User: How can a small protein grip a site that mixes greasy side chains with backbone groups needing hydrogen-bond partners? The target is a cellulase family glycosylhydrolase from Amycolatopsis sp.

Target: SIHTYNPWAFCSATAPNYLTWDGSMNYLPDGDVNHANQLFSSKGIHVAWTEMGATVKPYNGADNSDQVANYDSHIASYAKQFGQKIMVWDNGSIGIGDDQFGLLNRNTAAWQRPNIVNRLSGVYP

Starting minibinder: SNQIINVTLPKKGEKILEKILKQVLEPSKNSDIRFIDVEDKDDFDDILKIAKKIDPKVRGIRI

Backbone model:
Amino acid sequence: SIHTYNPWAFCSATAPNYLTWDGSMNYLPDGDVNHANQLFSSKGIHVAWTEMGATVKPYNGADNSDQVANYDSHIASYAKQFGQKIMVWDNGSIGIGDDQFGLLNRNTAAWQRPNIVNRLSGVYP
Amino acid sequence: SNQIINVTLPKKGEKILEKILKQVLEPSKNSDIRFIDVEDKDDFDDILKIAKKIDPKVRGIRI
Repeated sequence: SIHTYNPWAFCSATAPNYLTWDGSMNYLPDGDVNHANQLFSSKGIHVAWTEMGATVKPYNGADNSDQVANYDSHIASYAKQFGQKIMVWDNGSIGIGDDQFGLLNRNTAAWQRPNIVNRLSGVYP
Repeated sequence: SNQIINVTLPKKGEKILEKILKQVLEPSKNSDIRFIDVEDKDDFDDILKIAKKIDPKVRGIRI
């Protein structure tokens, strides 16, 4: 298993952070997927990205969860093209800001950020 | 294809476990292979058995 949070400036809330994801920076996480393909997938060795994702941060009077959805779904779609599996890191922190990677409310079993989950589900029709 | 959200699962005896499993497996229900990530070695086989009742395609992965 392997992990990616590239670029950390988007994925974190504590580095110089970017708040939007319009696809212009796709080449950064794509580079990780390409490298795993060169080392493993192209040789028939299974790749599972057991940690990837981004924190949800304050943005435009609300949060940037739609931008996180763009990021997560892009990586999922690109990894799928090479037969690589992805898993979004869900640390149970469902707030907004530093370390807030969570998607599932573990007390209710309801999605805190259903927009992100719906975008991910759409990658696997 | 997989469990696309990596959630620390509750212990096998907790009543919320089956609800959580249903939620984390649903987003990729049309895929050939599903994986769950079980941290507690002692619970692995039992949790995997419960998950396979929900979706027989599930396979386990350990961290």

Expert: The starting binder pairs its backbone with target Val88 and Asp90, and lays nonpolar side chains against target Leu103, Trp111 and Leu120. All structures here are modelled, and every effect on binding is computed rather than measured. Each mutant is compared with the template, the best binder so far.

User: What happens with binder mutations isoleucine 5 to valine, threonine 8 to asparagine, isoleucine 16 to phenylalanine and asparagine 30 to leucine?

Expert: Predicted affinity falls. Shortening binder Ile5 may loosen its fit against target Leu103 and Trp111, but the mutant cannot be placed reliably.

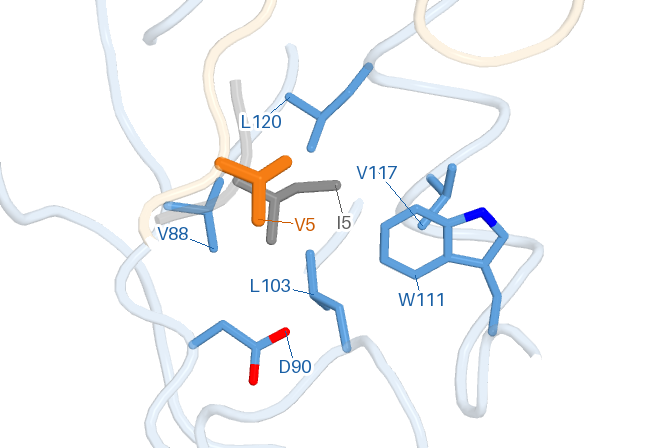
Isoleucine 5 to valine near target Leu103 and Trp111, with the old side chain gray, the new orange and target residues blue. Each close-up shows one of several predicted models, with close polar atoms joined by dashes; the text goes by what most predictions agree on, which may be fewer bonds.

User: And asparagine 2 to glycine with lysine 52 to arginine?

Expert: The pair is predicted to be neutral, so the template stays. Binder Asn2's contacts with target Lys85 and Ile86 disappear, suggesting they are dispensable. Position 52 has no lasting contact either way.

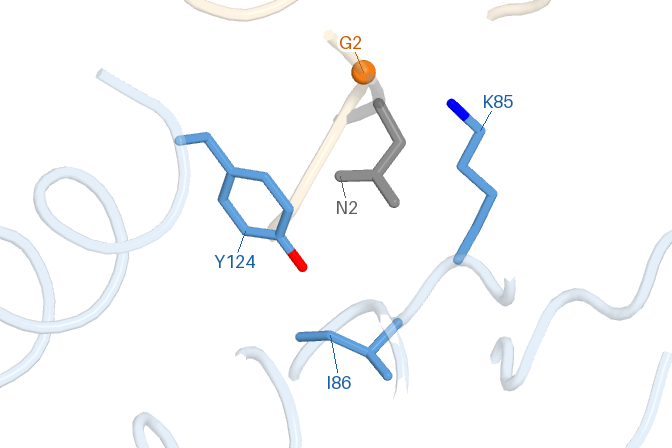
Asparagine 2 to glycine, with target Lys85 and Ile86.

User: Isoleucine 4 to methionine, asparagine 6 to leucine and proline 27 to glutamine?

Expert: Predicted binding is weaker. All three original residues touch the target, but without a dependable model of the mutant complex, the cause is unclear.

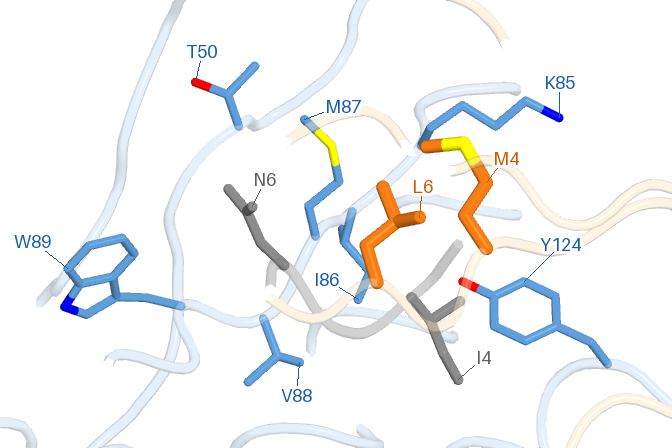
Asparagine 6 to leucine and isoleucine 4 to methionine, with target Met87, Val88 and Tyr124.

User: Isoleucine 4 to phenylalanine with proline 27 to valine?

Expert: Predicted affinity rises sharply, making this the template. Binder Phe4 keeps the backbone bond to target Val88 and contacts with Leu120 and Tyr124, while adding Ser121; its ring may fill this largely nonpolar patch better. Binder Val27 retains proline's contacts, and binder Thr8, Pro10 and Lys12 now engage target Asp90, Arg106 and Asn107, respectively. Either mutation could be responsible.

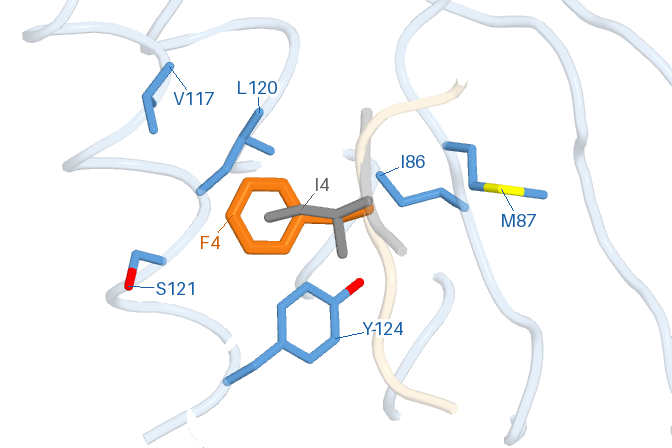
Isoleucine 4 to phenylalanine, with target Leu120, Ser121 and Tyr124.

User: What about asparagine 6 to alanine and isoleucine 63 to glycine?

Expert: They are predicted to destabilize the complex greatly. Alanine loses binder Asn6's hydrogen bonds to target Thr50 and Asp90. Binder Ile63 only grazes the target, so position 6 seems the likelier cause.

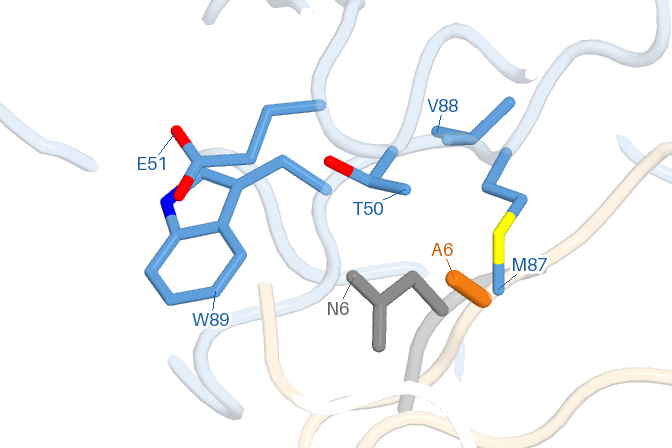
Asparagine 6 to alanine, with target Thr50 and Met87.

User: Phenylalanine 4 to tryptophan with isoleucine 16 to asparagine?

Expert: The predicted effect is negative. Tryptophan, perhaps too bulky, leaves phenylalanine's patch for target Lys85 and Met87, losing the backbone bond to Val88. Binder Asn16 does gain hydrogen bonds to the backbone of target Arg106 and Asn107.

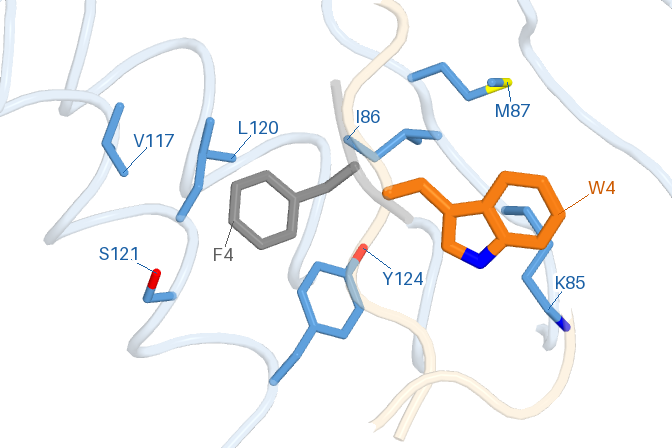
Phenylalanine 4 to tryptophan, with target Lys85, Met87 and Leu120.

User: Asparagine 6 to leucine, threonine 8 to lysine and isoleucine 16 to asparagine?

Expert: Predicted affinity falls. Binder Lys8 reaches target Trp89 and binder Asn16 bonds to the target loop, but leucine loses the bonds to target Thr50 and Asp90. The binder shifts, and its Phe4 loses its bond to target Val88.

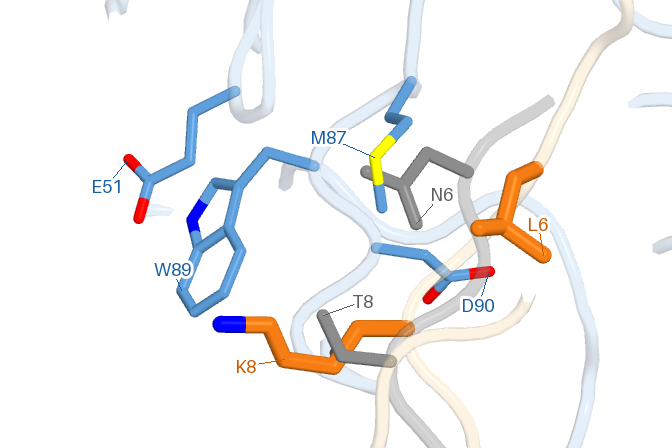
Asparagine 6 to leucine and threonine 8 to lysine near target Trp89 and Asp90, with the old binder overlaid on the new pose.

User: Asparagine 6 to leucine again, with glycine 13 to asparagine and valine 24 to leucine?

Expert: Predicted binding is much weaker. Binder Leu6 keeps the backbone pairing but has no amide to offer target Thr50. Although binder Leu24 meets target Trp111, the binder slides, drawing its Phe4 away from target Leu120 and Ser121.

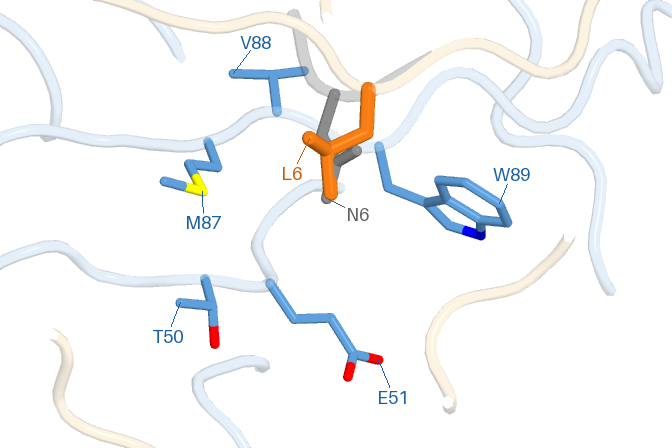
Asparagine 6 to leucine, with target Thr50, Met87 and Trp89.

User: How do glutamine 3 to methionine and valine 7 to serine fare?

Expert: They are predicted to be deleterious. Serine hydrogen-bonds to target Asp90, but methionine takes over target Leu120 and Tyr124 from binder Phe4. A nonpolar neighbour may compete for the ring's place.

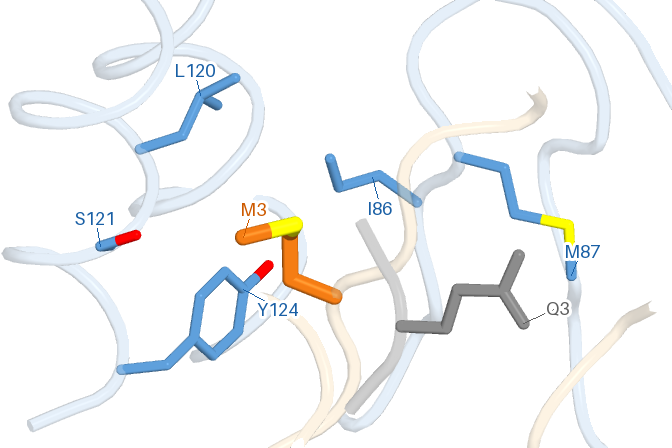
Glutamine 3 to methionine, with target Met87, Leu120 and Tyr124.

User: Lysine 12 to glutamate, lysine 19 to phenylalanine and phenylalanine 35 to leucine?

Expert: Predicted affinity falls steeply. In the template, binder Lys12 bonds to target Asn107 and binder Phe35 rests on target Met87. Their loss may matter, but the mutant's placement is too uncertain to tell.

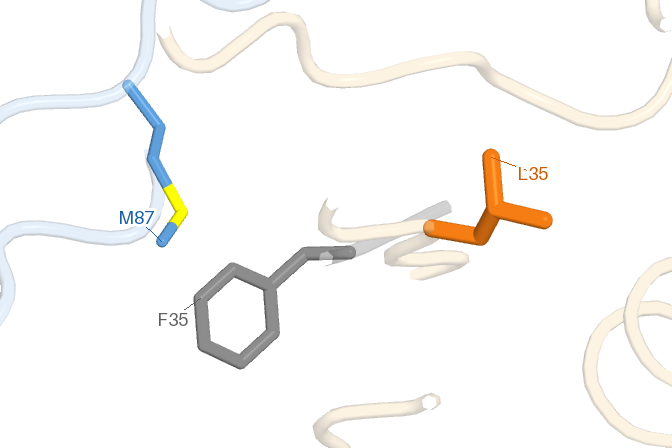
Phenylalanine 35 to leucine, with target Met87.

User: Glutamine 3 to glutamate with phenylalanine 4 to leucine?

Expert: This is predicted to destabilize the complex. Glutamate still touches target Met87, whereas leucine keeps target Val88 and Tyr124 but loses Leu120 and Ser121. It probably covers less of the patch than the ring does.

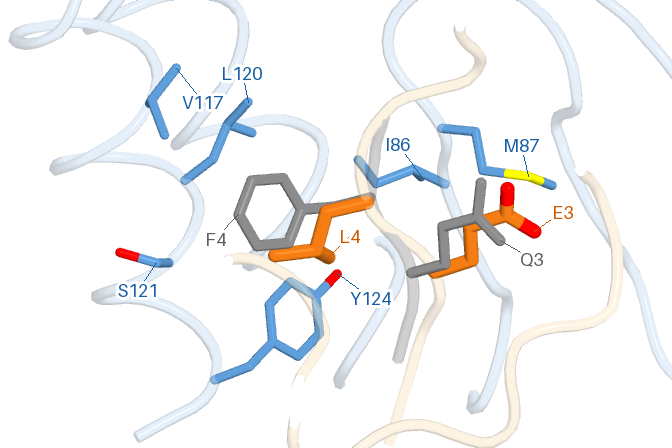
Phenylalanine 4 to leucine and glutamine 3 to glutamate, with target Met87, Leu120 and Tyr124.

User: Phenylalanine 4 to asparagine with lysine 12 to glutamate?

Expert: The predicted effect is strongly negative. No trustworthy arrangement emerges, though a small polar amide is plausibly a poor substitute for a ring against target Leu120 and Tyr124.

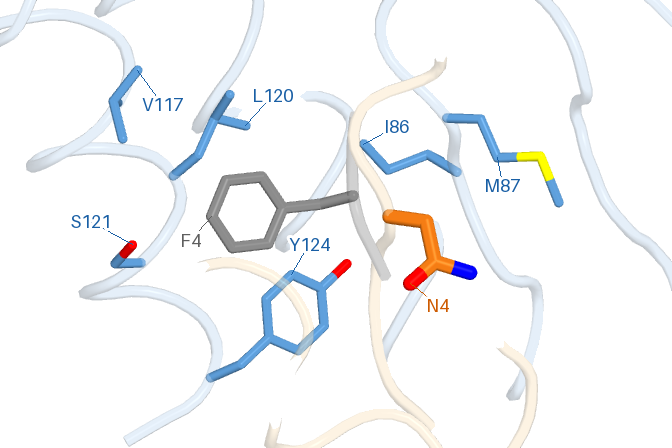
Phenylalanine 4 to asparagine, with target Leu120 and Tyr124.

User: Asparagine 6 to isoleucine, isoleucine 20 to valine, glutamine 23 to isoleucine and valine 24 to phenylalanine?

Expert: Predicted binding is far weaker. The binder docks differently: its Phe24 touches target Leu104, but position 6 loses its hydrogen bonds, and positions 20 and 23 release the loop around target Ala109.

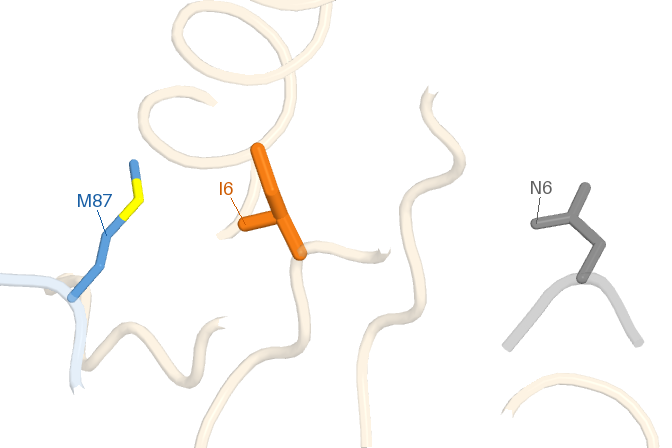
Asparagine 6 to isoleucine near target Met87, with the old binder overlaid on the new pose.

User: Asparagine 6 to lysine, isoleucine 16 to threonine and asparagine 30 to valine?

Expert: These are predicted to be highly deleterious. Lysine forms a salt bridge with target Glu51 and threonine bonds to target Arg106, yet the bond to target Thr50 is gone. A charge pair may not replace that link.

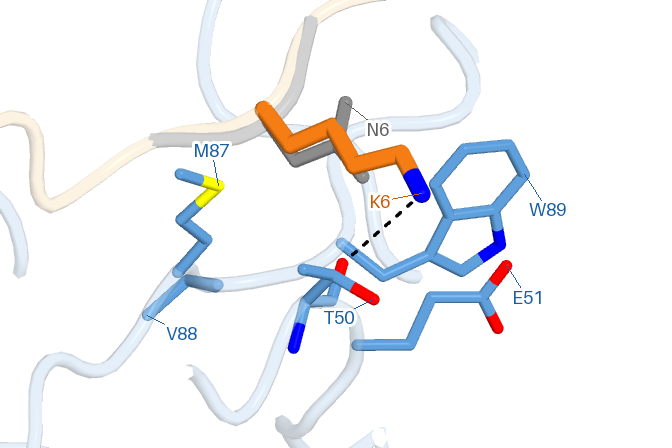
Asparagine 6 to lysine, with target Thr50 and Glu51.

User: Arginine 34 to phenylalanine, aspartate 37 to serine and aspartate 45 to glutamate?

Expert: Predicted affinity rises, and this becomes the template. None of these positions steadily touches the target before or after, so their contacts do not explain it. Elsewhere, the binder gains bonds to target Lys85 while losing others to Asp90 and Asn107.

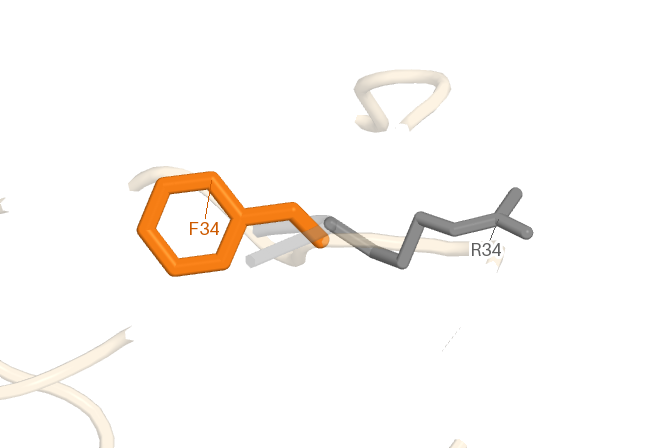
Arginine 34 to phenylalanine, with no target residue close enough to draw.

User: Asparagine 2 to proline, threonine 8 to lysine, glycine 13 to asparagine and isoleucine 16 to asparagine?

Expert: The combination is predicted to be beneficial and becomes the template. Unlike the loosely touching threonine, binder Lys8 lies against target Trp89 and bonds through its backbone to Asp90 and Arg106. Binder Asn16 trades packing for hydrogen bonds to the backbone of target Arg106 and Asn107. Position 2 still touches target Tyr124, and 13 has no lasting contact. All but the proline also occur in mutants with weaker predicted binding, so context probably matters.

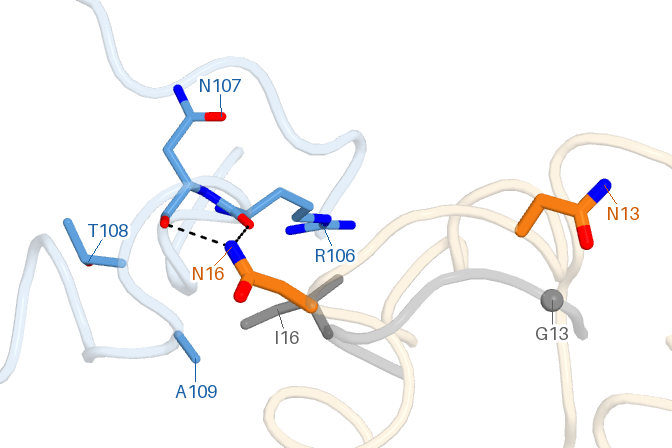
Isoleucine 16 to asparagine and glycine 13 to asparagine, with target Arg106 and Asn107.

User: Glutamine 3 to phenylalanine, phenylalanine 4 to glutamine, isoleucine 5 to tyrosine and lysine 19 to methionine?

Expert: Predicted affinity falls markedly. Binder Phe3 takes over target Leu120 and Tyr124, while binder Gln4 turns to target Met87. Tyrosine loses target Val117, and methionine meets target Ala109. Moving the ring one position earlier apparently fails to compensate here.

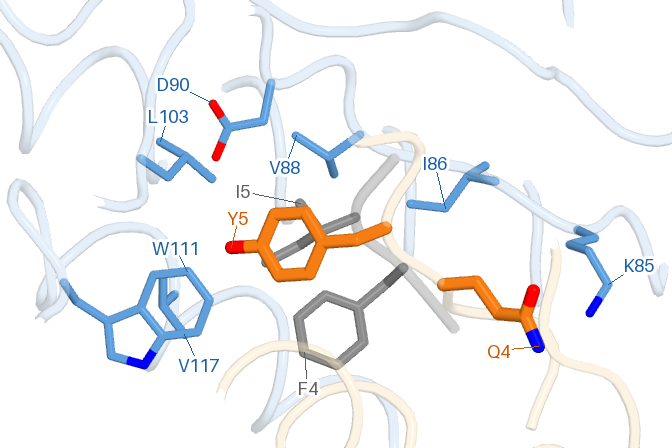
Isoleucine 5 to tyrosine and phenylalanine 4 to glutamine, with target Val88, Leu103 and Trp111.

User: Which design is best overall, and what does this target want?

Expert: The latest template, with far stronger predicted binding than the start. It carries forward Pro2, Phe4, Lys8, Asn13, Asn16, Val27, Phe34, Ser37 and Glu45.

Final binder: SPQFINVKLPKKNEKNLEKILKQVLEVSKNSDIFFISVEDKDDFEDILKIAKKIDPKVRGIRI

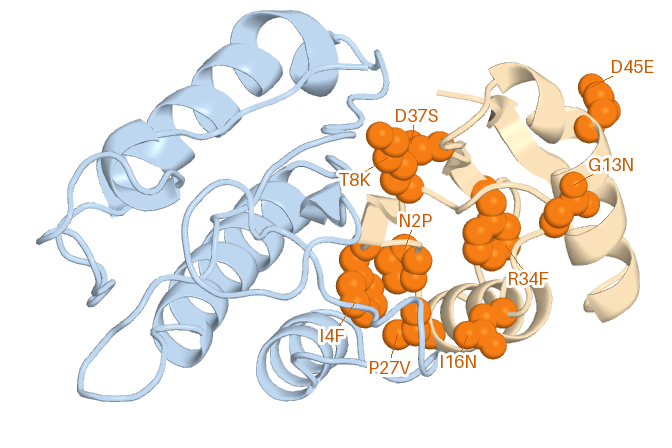
The final complex, with the target pale blue, the binder pale orange and side chains that differ from the start as orange spheres.

The predictions favor backbone pairing from binder positions 4, 6 and 8 to target Val88 and Asp90. Along that stretch they favor phenylalanine at 4 against target Leu120, Ser121 and Tyr124, aliphatic isoleucine at 5 against target Leu103 and Trp111, and asparagine at 6 to hydrogen-bond to the backbone of target Thr50. Binder Lys8's long side chain meets target Trp89, while the binder's polar Asn16 and Gln23 and nonpolar Ile20 hold the target loop around Arg106 and Ala109.

They disfavor replacing binder Asn6, putting smaller, polar or bulkier residues at 4, and adding a competing nonpolar side chain at 3. Because every mutant combines mutations, each of these preferences remains an inference.